# Mutations in a minibinder against a Chitinophaga N-acetyltransferase

The binder covers a patch of an N-acetyltransferase from Chitinophaga that spans a strand near the N terminus, an adjacent loop and the end of a helix. Aromatic and aliphatic side chains lie there among polar and charged ones. All structures and outcomes here are computational predictions, with no laboratory measurement behind them.

Target sequence: METITVKFVVAADSVIADIARLGRAIVLEKYAGLAQAAVLEHYITTHFNEKTLTDSINNFSNQWLVAYAGEEAVGFARLSAKGKRPPVLHDKRSMGITAFFMLRAYADQVALLEKCIGLGNQYDAIWLAEHAESPAIGLLERYGFKKAEVAEQRADDLPLPFVYLVKA

Starting binder, a helical chain of 65 residues: VEDARRRRASREDAEDQIRSVLGNPSFSREEIIEFFGSLLRRARDDEDLRRFIEGEQADFLARFA

Modelled complex:
């Protein structure tokens, strides 16, 4: 069993290619059968292209992490203390895990989640949005996250029910 | 005017990220070194920000001299 290593991202071509590959693979793993293929393809090409990823990594409001099994990238996360957040947290300093993607084969590997939680420890709360029927919710609850309000749908979001989870 | 506003926002974000990483005992010395490297790369075209990050990095490394 290979140890999962978590690294802070630099904007190198190979790292961006890995995140794009993972974003496509994981969206399809999680949401095939729950949304139409054309909707998933549009979502993938909108969010996981080289320009969008490069701009996001270079944006200092974001912190990116990549998880590796040996030399293979198997997951990634993006965190931000700015932008849209759950209404219940509007008056609090909070850290959002604004993307959390792990390949299904590695979904039980907690190293990336634990690093994300650690990055948020100095804030009043940590939050993320997750598909309401995701099997990941049980793991998140074991780490102290609790379900909060339903996340609002946006034009660039998947047309699926998402809920906020908050760890205070 | 827009560049100055962007640079102030980036400085605030970097300060927050540094506090977040340095204040968490679960990060190893090697992980923190990698963190500072990633910050400096991301700040490559903002000399004032790079200087600030380099100062924070030097303070961190001095703790282990």
């Amino acid at each position: 069993m290979e140890t999962i290593t978590v690294k802070f991202v630099v904007a190198a071509d190979s790292v961006i290619a890995d995140i794009a590959r993972l974003g496509r693979a994981i969206v399809l793993e999680k949401y095939a059968g729950l949304a139409q293929a054309a909707v998933l393809e549009h979502y993938i090409t909108t969010h996981f292209n080289e320009k969008t990823l490069t701009d996001s990594i270079n944006n200092f409001s974001n912190q990116w992490l990549v998880a590796y099994a040996g030399e293979e990238a198997v997951g990634f996360a993006r965190l931000s203390a700015k932008g849209k957040r759950p209404p219940v947290l509007h008056d609090k300093r909070s850290m959002g895990i604004t993307a959390f993607f792990m390949l299904r084969a590695y979904a039980d590997q907690v190293a990336l989640l634990e690093k994300c939680i650690g990055l948020g420890n100095q804030y009043d709360a940590i939050w993320l949005a997750e598909h309401a029927e995701s099997p990941a919710i049980g793991l998140l609850e074991r780490y102290g996250f609790k379900k909060a309000e339903v996340a609002e749908q946006r034009a660039d979001d998947l047309p699926l029910p998402f809920v906020y989870l908050v760890k205070a | 005017v827009e560049d100055a506003r962007r640079r102030r926002a980036s400085r605030e974000d970097a300060e927050d990220q540094i506090r977040s990483v340095l204040g968490n005992p679960s990060f190893s010395r090697e992980e923190i070194i990698e963190f500072f490297g990633s910050l400096l790369r991301r700040a490559r075209d903002d000399e004032d920000l790079r200087r600030f990050i380099e100062g924070e990095q030097a303070d961190f490394l001095a703790r282990f001299a």

Each candidate is built from and compared with the reference, the best design so far. All mutations are in the binder.

## 1. Arg19Lys

Arg19, in the binder's first helix, lies near the like-charged target Arg93. The mutation is predicted to be tolerated, and the reference is unchanged. Lys19 only grazes target Gln122, while binder Asp16 gains a salt bridge to Arg93 with no evident benefit.

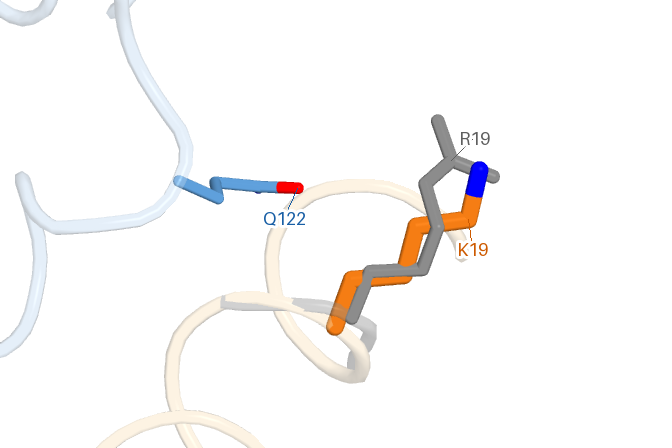
Arg19Lys beside target Gln122, with the old side chain in gray, the new one in orange and target residues in blue. Only one of the repeated predictions is pictured each time, with dashes for its possible hydrogen bonds; only those that persist from model to model count as bonds in the text.

## 2. Arg19Met

This candidate removes the charge that Arg19 holds near target Arg93. Predicted affinity is about the same, so Arg19 stays. Methionine also just brushes target Gln122, suggesting that the apparent repulsion costs little.

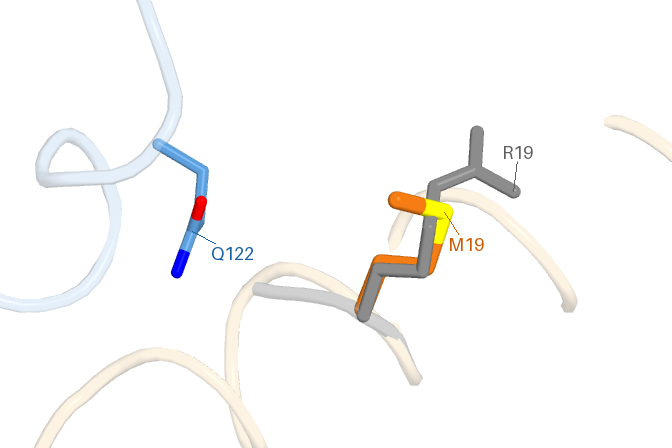
Arg19Met with target Gln122.

## 3. Glu31Pro

Glu31, in the second helix, forms a salt bridge with target Lys115. The candidate is expected to be a weaker binder and is discarded. Pro31 scarcely reaches target Phe8, and binder Arg41 loses its packing on target Val10. Proline cannot pair with the lysine and lacks a backbone amide hydrogen, so both lost polar contact and a disturbed helix may contribute.

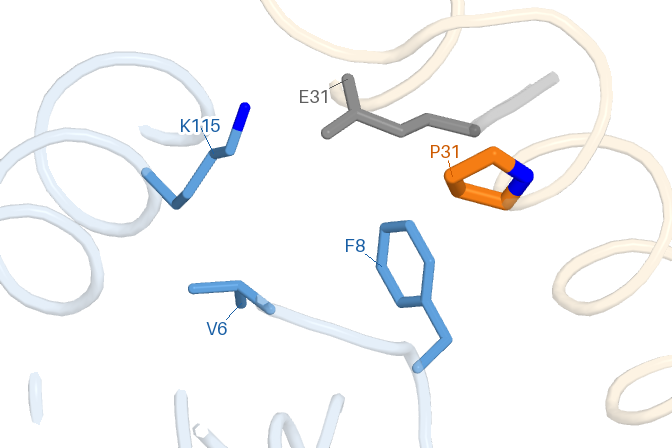
Glu31Pro with target Val6, Phe8 and Lys115.

## 4. Ser26Val

Ser26, in the loop after the first helix, hydrogen-bonds through its backbone to target Lys115. Valine is predicted to strengthen binding, and this candidate becomes the reference. Val26 keeps that bond and packs against target Gly118, which binder Asn24 previously covered. Glycine leaves the helix surface exposed, and a compact nonpolar group probably fits it well.

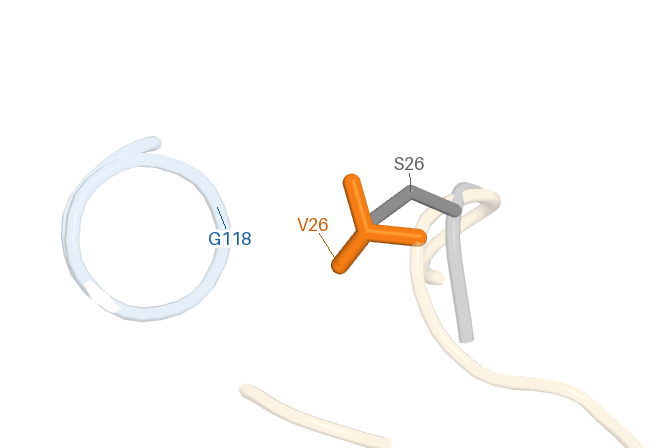
Ser26Val with target Gly118.

## 5. Asp16Ile

Asp16, in the first helix, makes only glancing contact with target Tyr123. Predicted affinity is essentially unchanged, and the mutation is not kept. Ile16 merely skims target Gln122 and Tyr123, probably burying too little surface to matter.

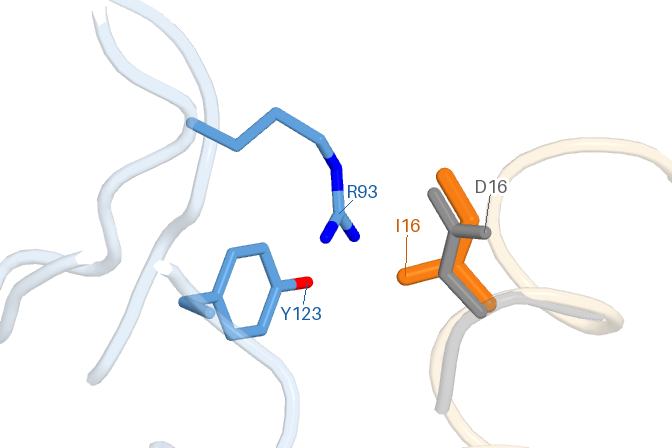
Asp16Ile with target Arg93 and Tyr123.

## 6. Glu34Met

In the reference, Glu34 of the second helix forms a salt bridge with target Lys7. Methionine is predicted to be tolerated but is not adopted. It packs against the same lysine, whose hydrocarbon stem may offer enough contact to offset the lost charge pair.

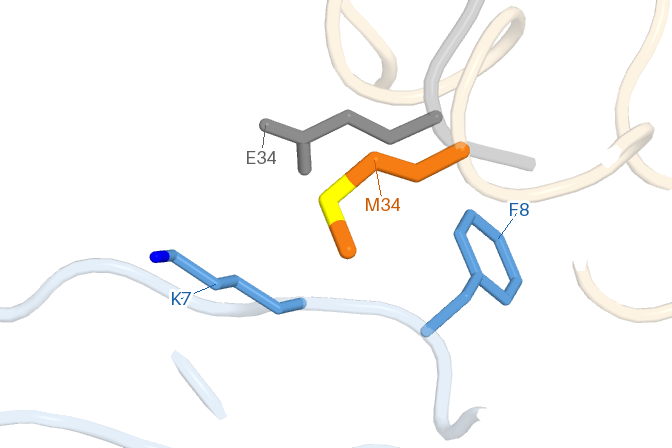
Glu34Met with target Lys7 and Phe8.

## 7. Val26Glu

Loop residue Val26 rests on target Gly118 and bonds through its backbone to target Lys115. The candidate is a poorer predicted binder, so valine remains. Glu26 retains the backbone bond but gives up the packing and brings a negative charge near target Glu114. Both changes plausibly count against it.

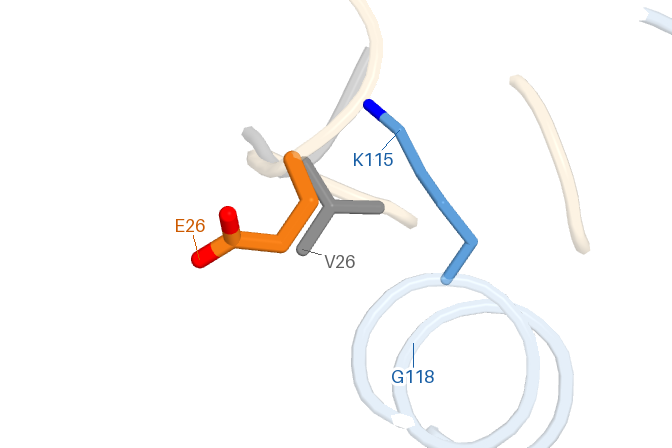
Val26Glu with target Lys115 and Gly118.

## 8. Leu49Tyr

Leu49, in the third helix, packs against target Phe60. Predicted affinity is much lower, and the candidate is rejected. Tyr49 still touches Phe60, while the salt bridge from binder Glu34 to target Lys7 disappears. The contacts do not explain so large a drop, though a bulky ring might crowd the binder side chains around Phe60.

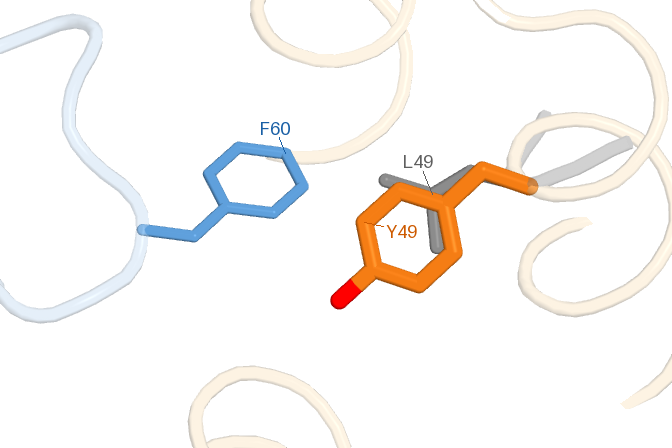
Leu49Tyr with target Phe60.

## 9. Ser38Val

Ser38, in the second helix, lies at the edge of contact with target Phe8, Val9 and Val10. The mutation is predicted to be advantageous and joins Val26 in the reference. Val38 packs on Phe8 and Val9, probably filling a nonpolar space that serine left open. Elsewhere, binder Asp16 gains bonds to target Arg93 and Gln122.

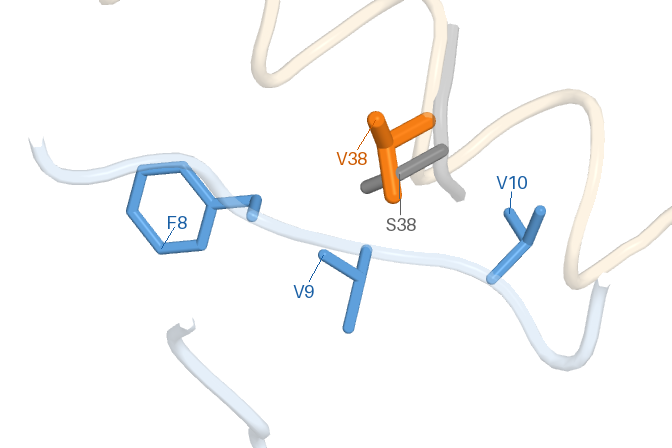
Ser38Val with target Phe8, Val9 and Val10.

## 10. Ser20Asp

Ser20, in the first helix, packs on target Leu119 and hydrogen-bonds to its backbone and to target Gln122. The candidate is expected to bind about as well as the reference, which stands. Asp20 instead packs against and hydrogen-bonds to target Tyr123, while binder Asp16 loses its bonds to Arg93 and Gln122. One polar network appears to replace another of similar value.

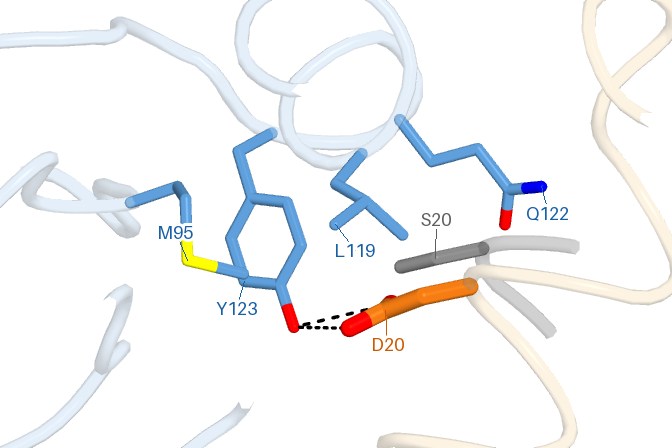
Ser20Asp with target Met95, Leu119, Gln122 and Tyr123.

## 11. Arg42Asn

From the second helix, Arg42 packs on target Phe60 and hydrogen-bonds to the backbone of target Asn59 and Asn62. Asparagine is predicted to weaken binding and is not retained. It still touches Phe60 but loses those bonds, probably because it is too short to reach the loop's carbonyl groups.

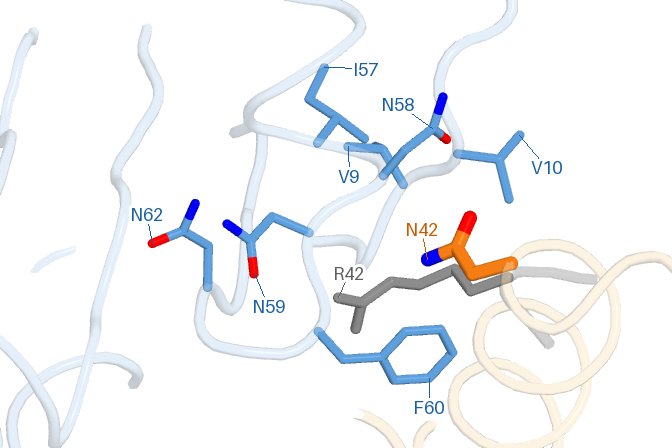
Arg42Asn with target Ile57, Asn59, Phe60 and Asn62.

## 12. Arg42Lys

Lysine now replaces the arginine that meets target Asn59, Phe60 and Asn62. Predicted affinity holds steady, and the reference keeps Arg42. Lys42 preserves the backbone bonds and Phe60 contact and adds packing on target Asn58. A long, positively charged hydrogen-bond donor of either kind seems to suffice.

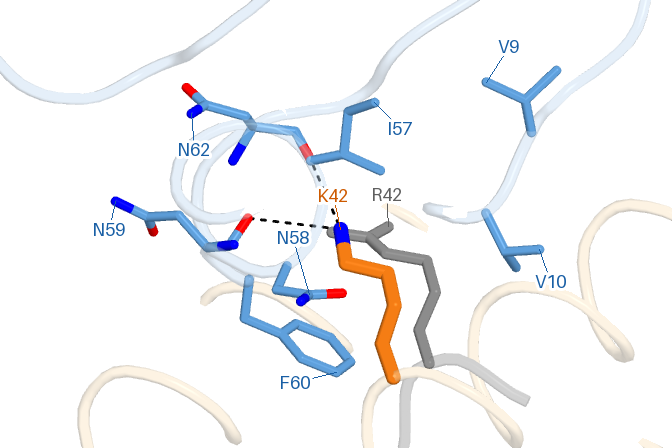
Arg42Lys with target Asn58, Asn59, Phe60 and Asn62.

## 13. Ala9Met, Arg41His and Arg42Lys

Binder Ala9, in the first helix, barely reaches target Lys82. In the second helix, Arg41 packs on target Val10, and Arg42 engages the target's Phe60 loop. The combination is predicted to be neutral and is not carried forward. Met9 remains peripheral, His41 still covers Val10, and Lys42 bonds to the backbone of target Ile57, Asn59 and Asn62. Each position thus keeps roughly its former role.

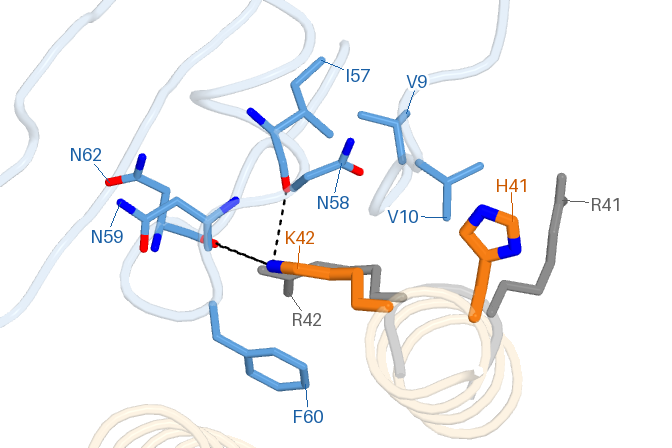
Arg42Lys and Arg41His with target Val10, Ile57, Asn59, Phe60 and Asn62.

## 14. Arg41Leu

Here the packing of Arg41 on target Val10 is altered alone. Leucine is predicted to be tolerated, leaving the reference as it is. Leu41 makes the same contact, which apparently does not depend on charge.

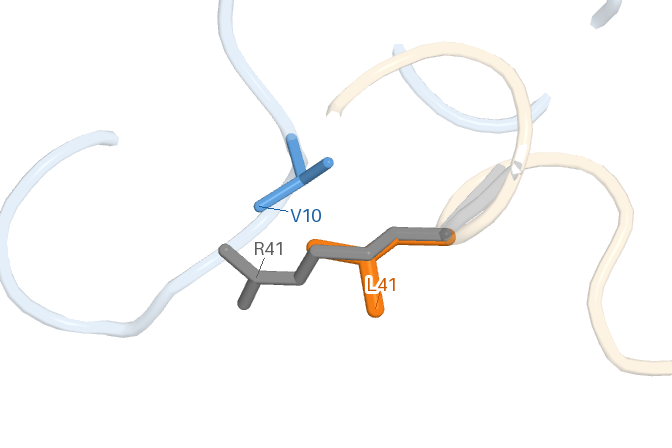
Arg41Leu with target Val10.

## 15. Phe35Tyr

Phe35, in the second helix, packs against target Phe8. With tyrosine, predicted affinity is lower, so phenylalanine stays. The ring still meets Phe8, and the contacts offer no clear explanation. The added hydroxyl may be partly buried without a hydrogen-bond partner.

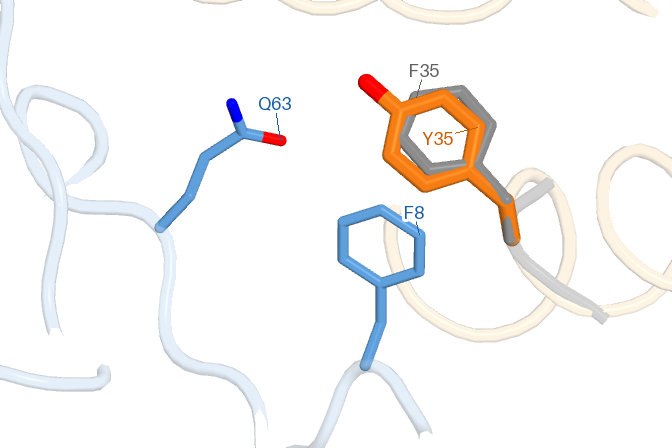
Phe35Tyr with target Phe8 and Gln63.

## 16. Asp16Gln, Ser20Asp and Arg42Lys

In the reference, Asp16 bonds to target Arg93 and Gln122, Ser20 to target Leu119 and Gln122, and Arg42 to the backbone around target Phe60. The candidate is expected to be a stronger binder, and all three mutations enter the reference.

Gln16 and Asp20 both hydrogen-bond to target Tyr123. Lys42 now bonds to the backbone of target Val9 and Ile57 and packs on Val10, Ile57 and Phe60. Ser20Asp and Arg42Lys were each neutral alone, and Asp16Gln is untested alone, so no single mutation can be credited. One possibility is that glutamine spares Asp20 a like charge one helical turn away.

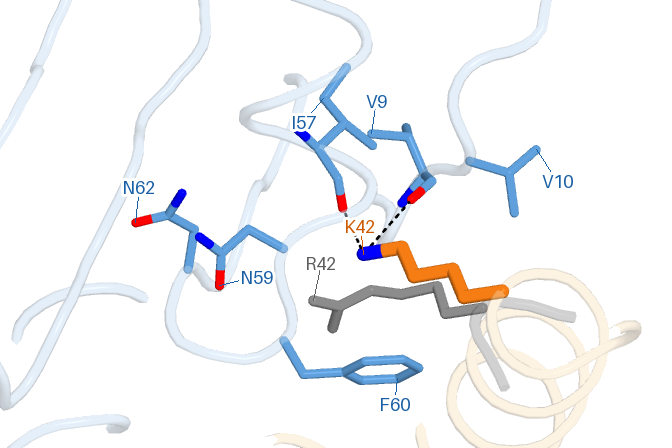
Arg42Lys with target Val9, Val10, Ile57 and Phe60.

## 17. Asn24Ala, Glu31Gln and Arg41His

Loop residue Asn24 hydrogen-bonds to target Asn121 and the Gly118 backbone, Glu31 pairs with target Lys115, and Arg41 covers target Val10. Predicted affinity shows no clear change, and the reference is retained. Ala24 packs on Gly118, Gln31 hydrogen-bonds to Lys115, and His41 stays on Val10. New contacts from the binder loop to Asn121 may compensate for the bonds lost.

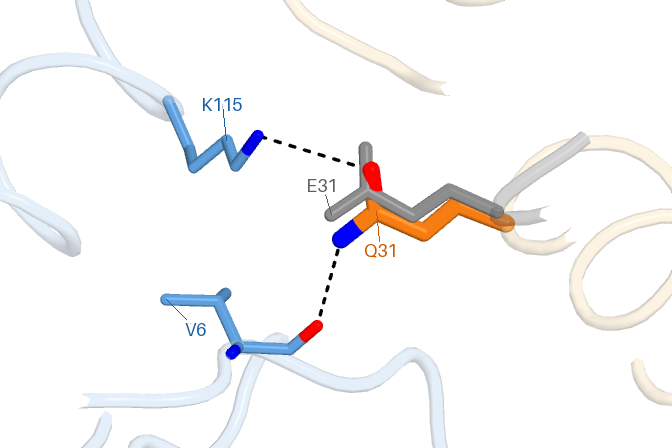
Glu31Gln with target Val6 and Lys115.

## 18. Asp13Pro, Val26Leu and Glu31Arg

Asp13, in the first helix, packs on target Phe60 and Ser61 and forms a salt bridge with target Lys82. Val26 rests on target Lys115 and Gly118, and Glu31 pairs with Lys115. The set is predicted to be severely damaging and is discarded. No reliable binding pose emerges, so new contacts cannot be assigned. Proline could break the helix, leucine could crowd the loop and arginine could repel Lys115, but these effects cannot be separated.

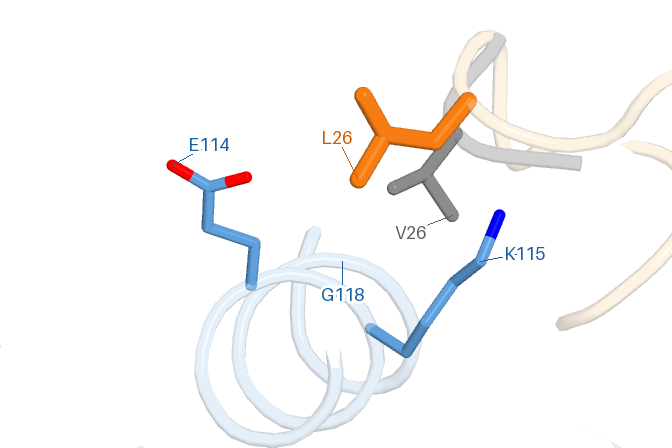
Val26Leu, with the variant overlaid on the earlier design's pose, beside target Glu114, Lys115 and Gly118.

## 19. Asp13Leu, Gln17Phe and Phe35Asn

Asp13 pairs with target Lys82, Gln17 in the same helix hydrogen-bonds to target Gln63 and the backbone of Phe60 and Asn62, and Phe35 packs on target Phe8. The candidate is a far poorer predicted binder and is not kept.

The pose shifts, and binder Asp20 loses target Tyr123. Leu13 touches Lys82 without a salt bridge, Phe17 packs on target Ser61, Gln63 and Met95, and Asn35 contacts Phe8 and bonds to Gln63. Lost polar anchors and a lost aromatic ring may all contribute.

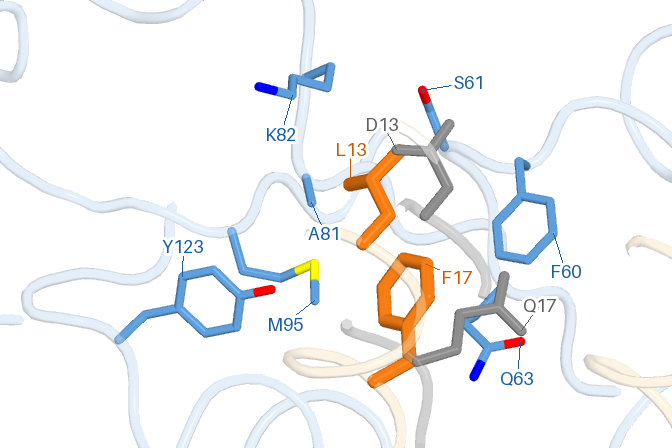
Gln17Phe and Asp13Leu with target Phe60, Ser61, Gln63, Lys82 and Met95.

## The final design and what the target favors

The best design is candidate 16, carrying Asp16Gln, Ser20Asp, Ser26Val, Ser38Val and Arg42Lys. It is expected to be a much stronger binder than the starting design, and its interface is modelled with confidence.

Final sequence: VEDARRRRASREDAEQQIRDVLGNPVFSREEIIEFFGVLLRKARDDEDLRRFIEGEQADFLARFA

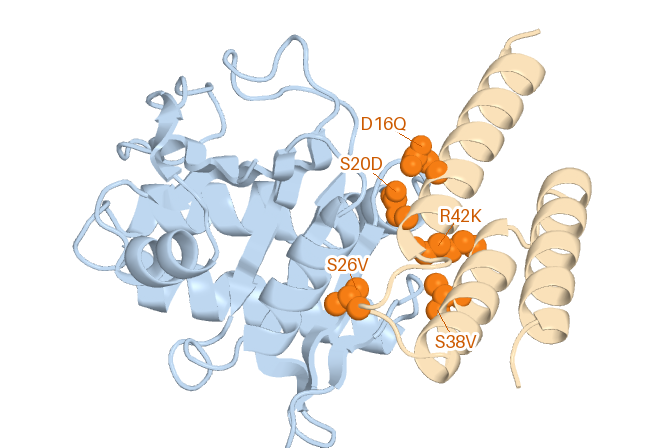
The final complex, with the target in pale blue, the binder in pale orange and side chains that differ from the start as orange spheres.

The predictions favor closely fitted nonpolar packing around two target phenylalanines. Phe8 is covered by binder Val21, Phe27, Phe35 and Val38, and Phe60 by binder Ala14, Leu39 and Leu49, among others. Valine is preferred to serine at binder position 38 and at position 26, over target Gly118.

Polar contacts frame this packing. Binder position 42 favors a long donor, lysine or arginine, that reaches the target backbone near Phe60. Position 31 suits glutamate, or apparently glutamine, facing target Lys115. The best design pairs Gln16 and Asp20 with target Tyr123 and retains Asp13 and Gln17 against the target's Lys82 and Phe60 loop, though these latter two were changed only in combinations. Binder positions 19, 34 and 41 accept the substitutions tried.

The predictions argue against tyrosine at binder positions 35 and 49, proline at 31, a short side chain at 42, and a negative charge at 26 beside target Glu114.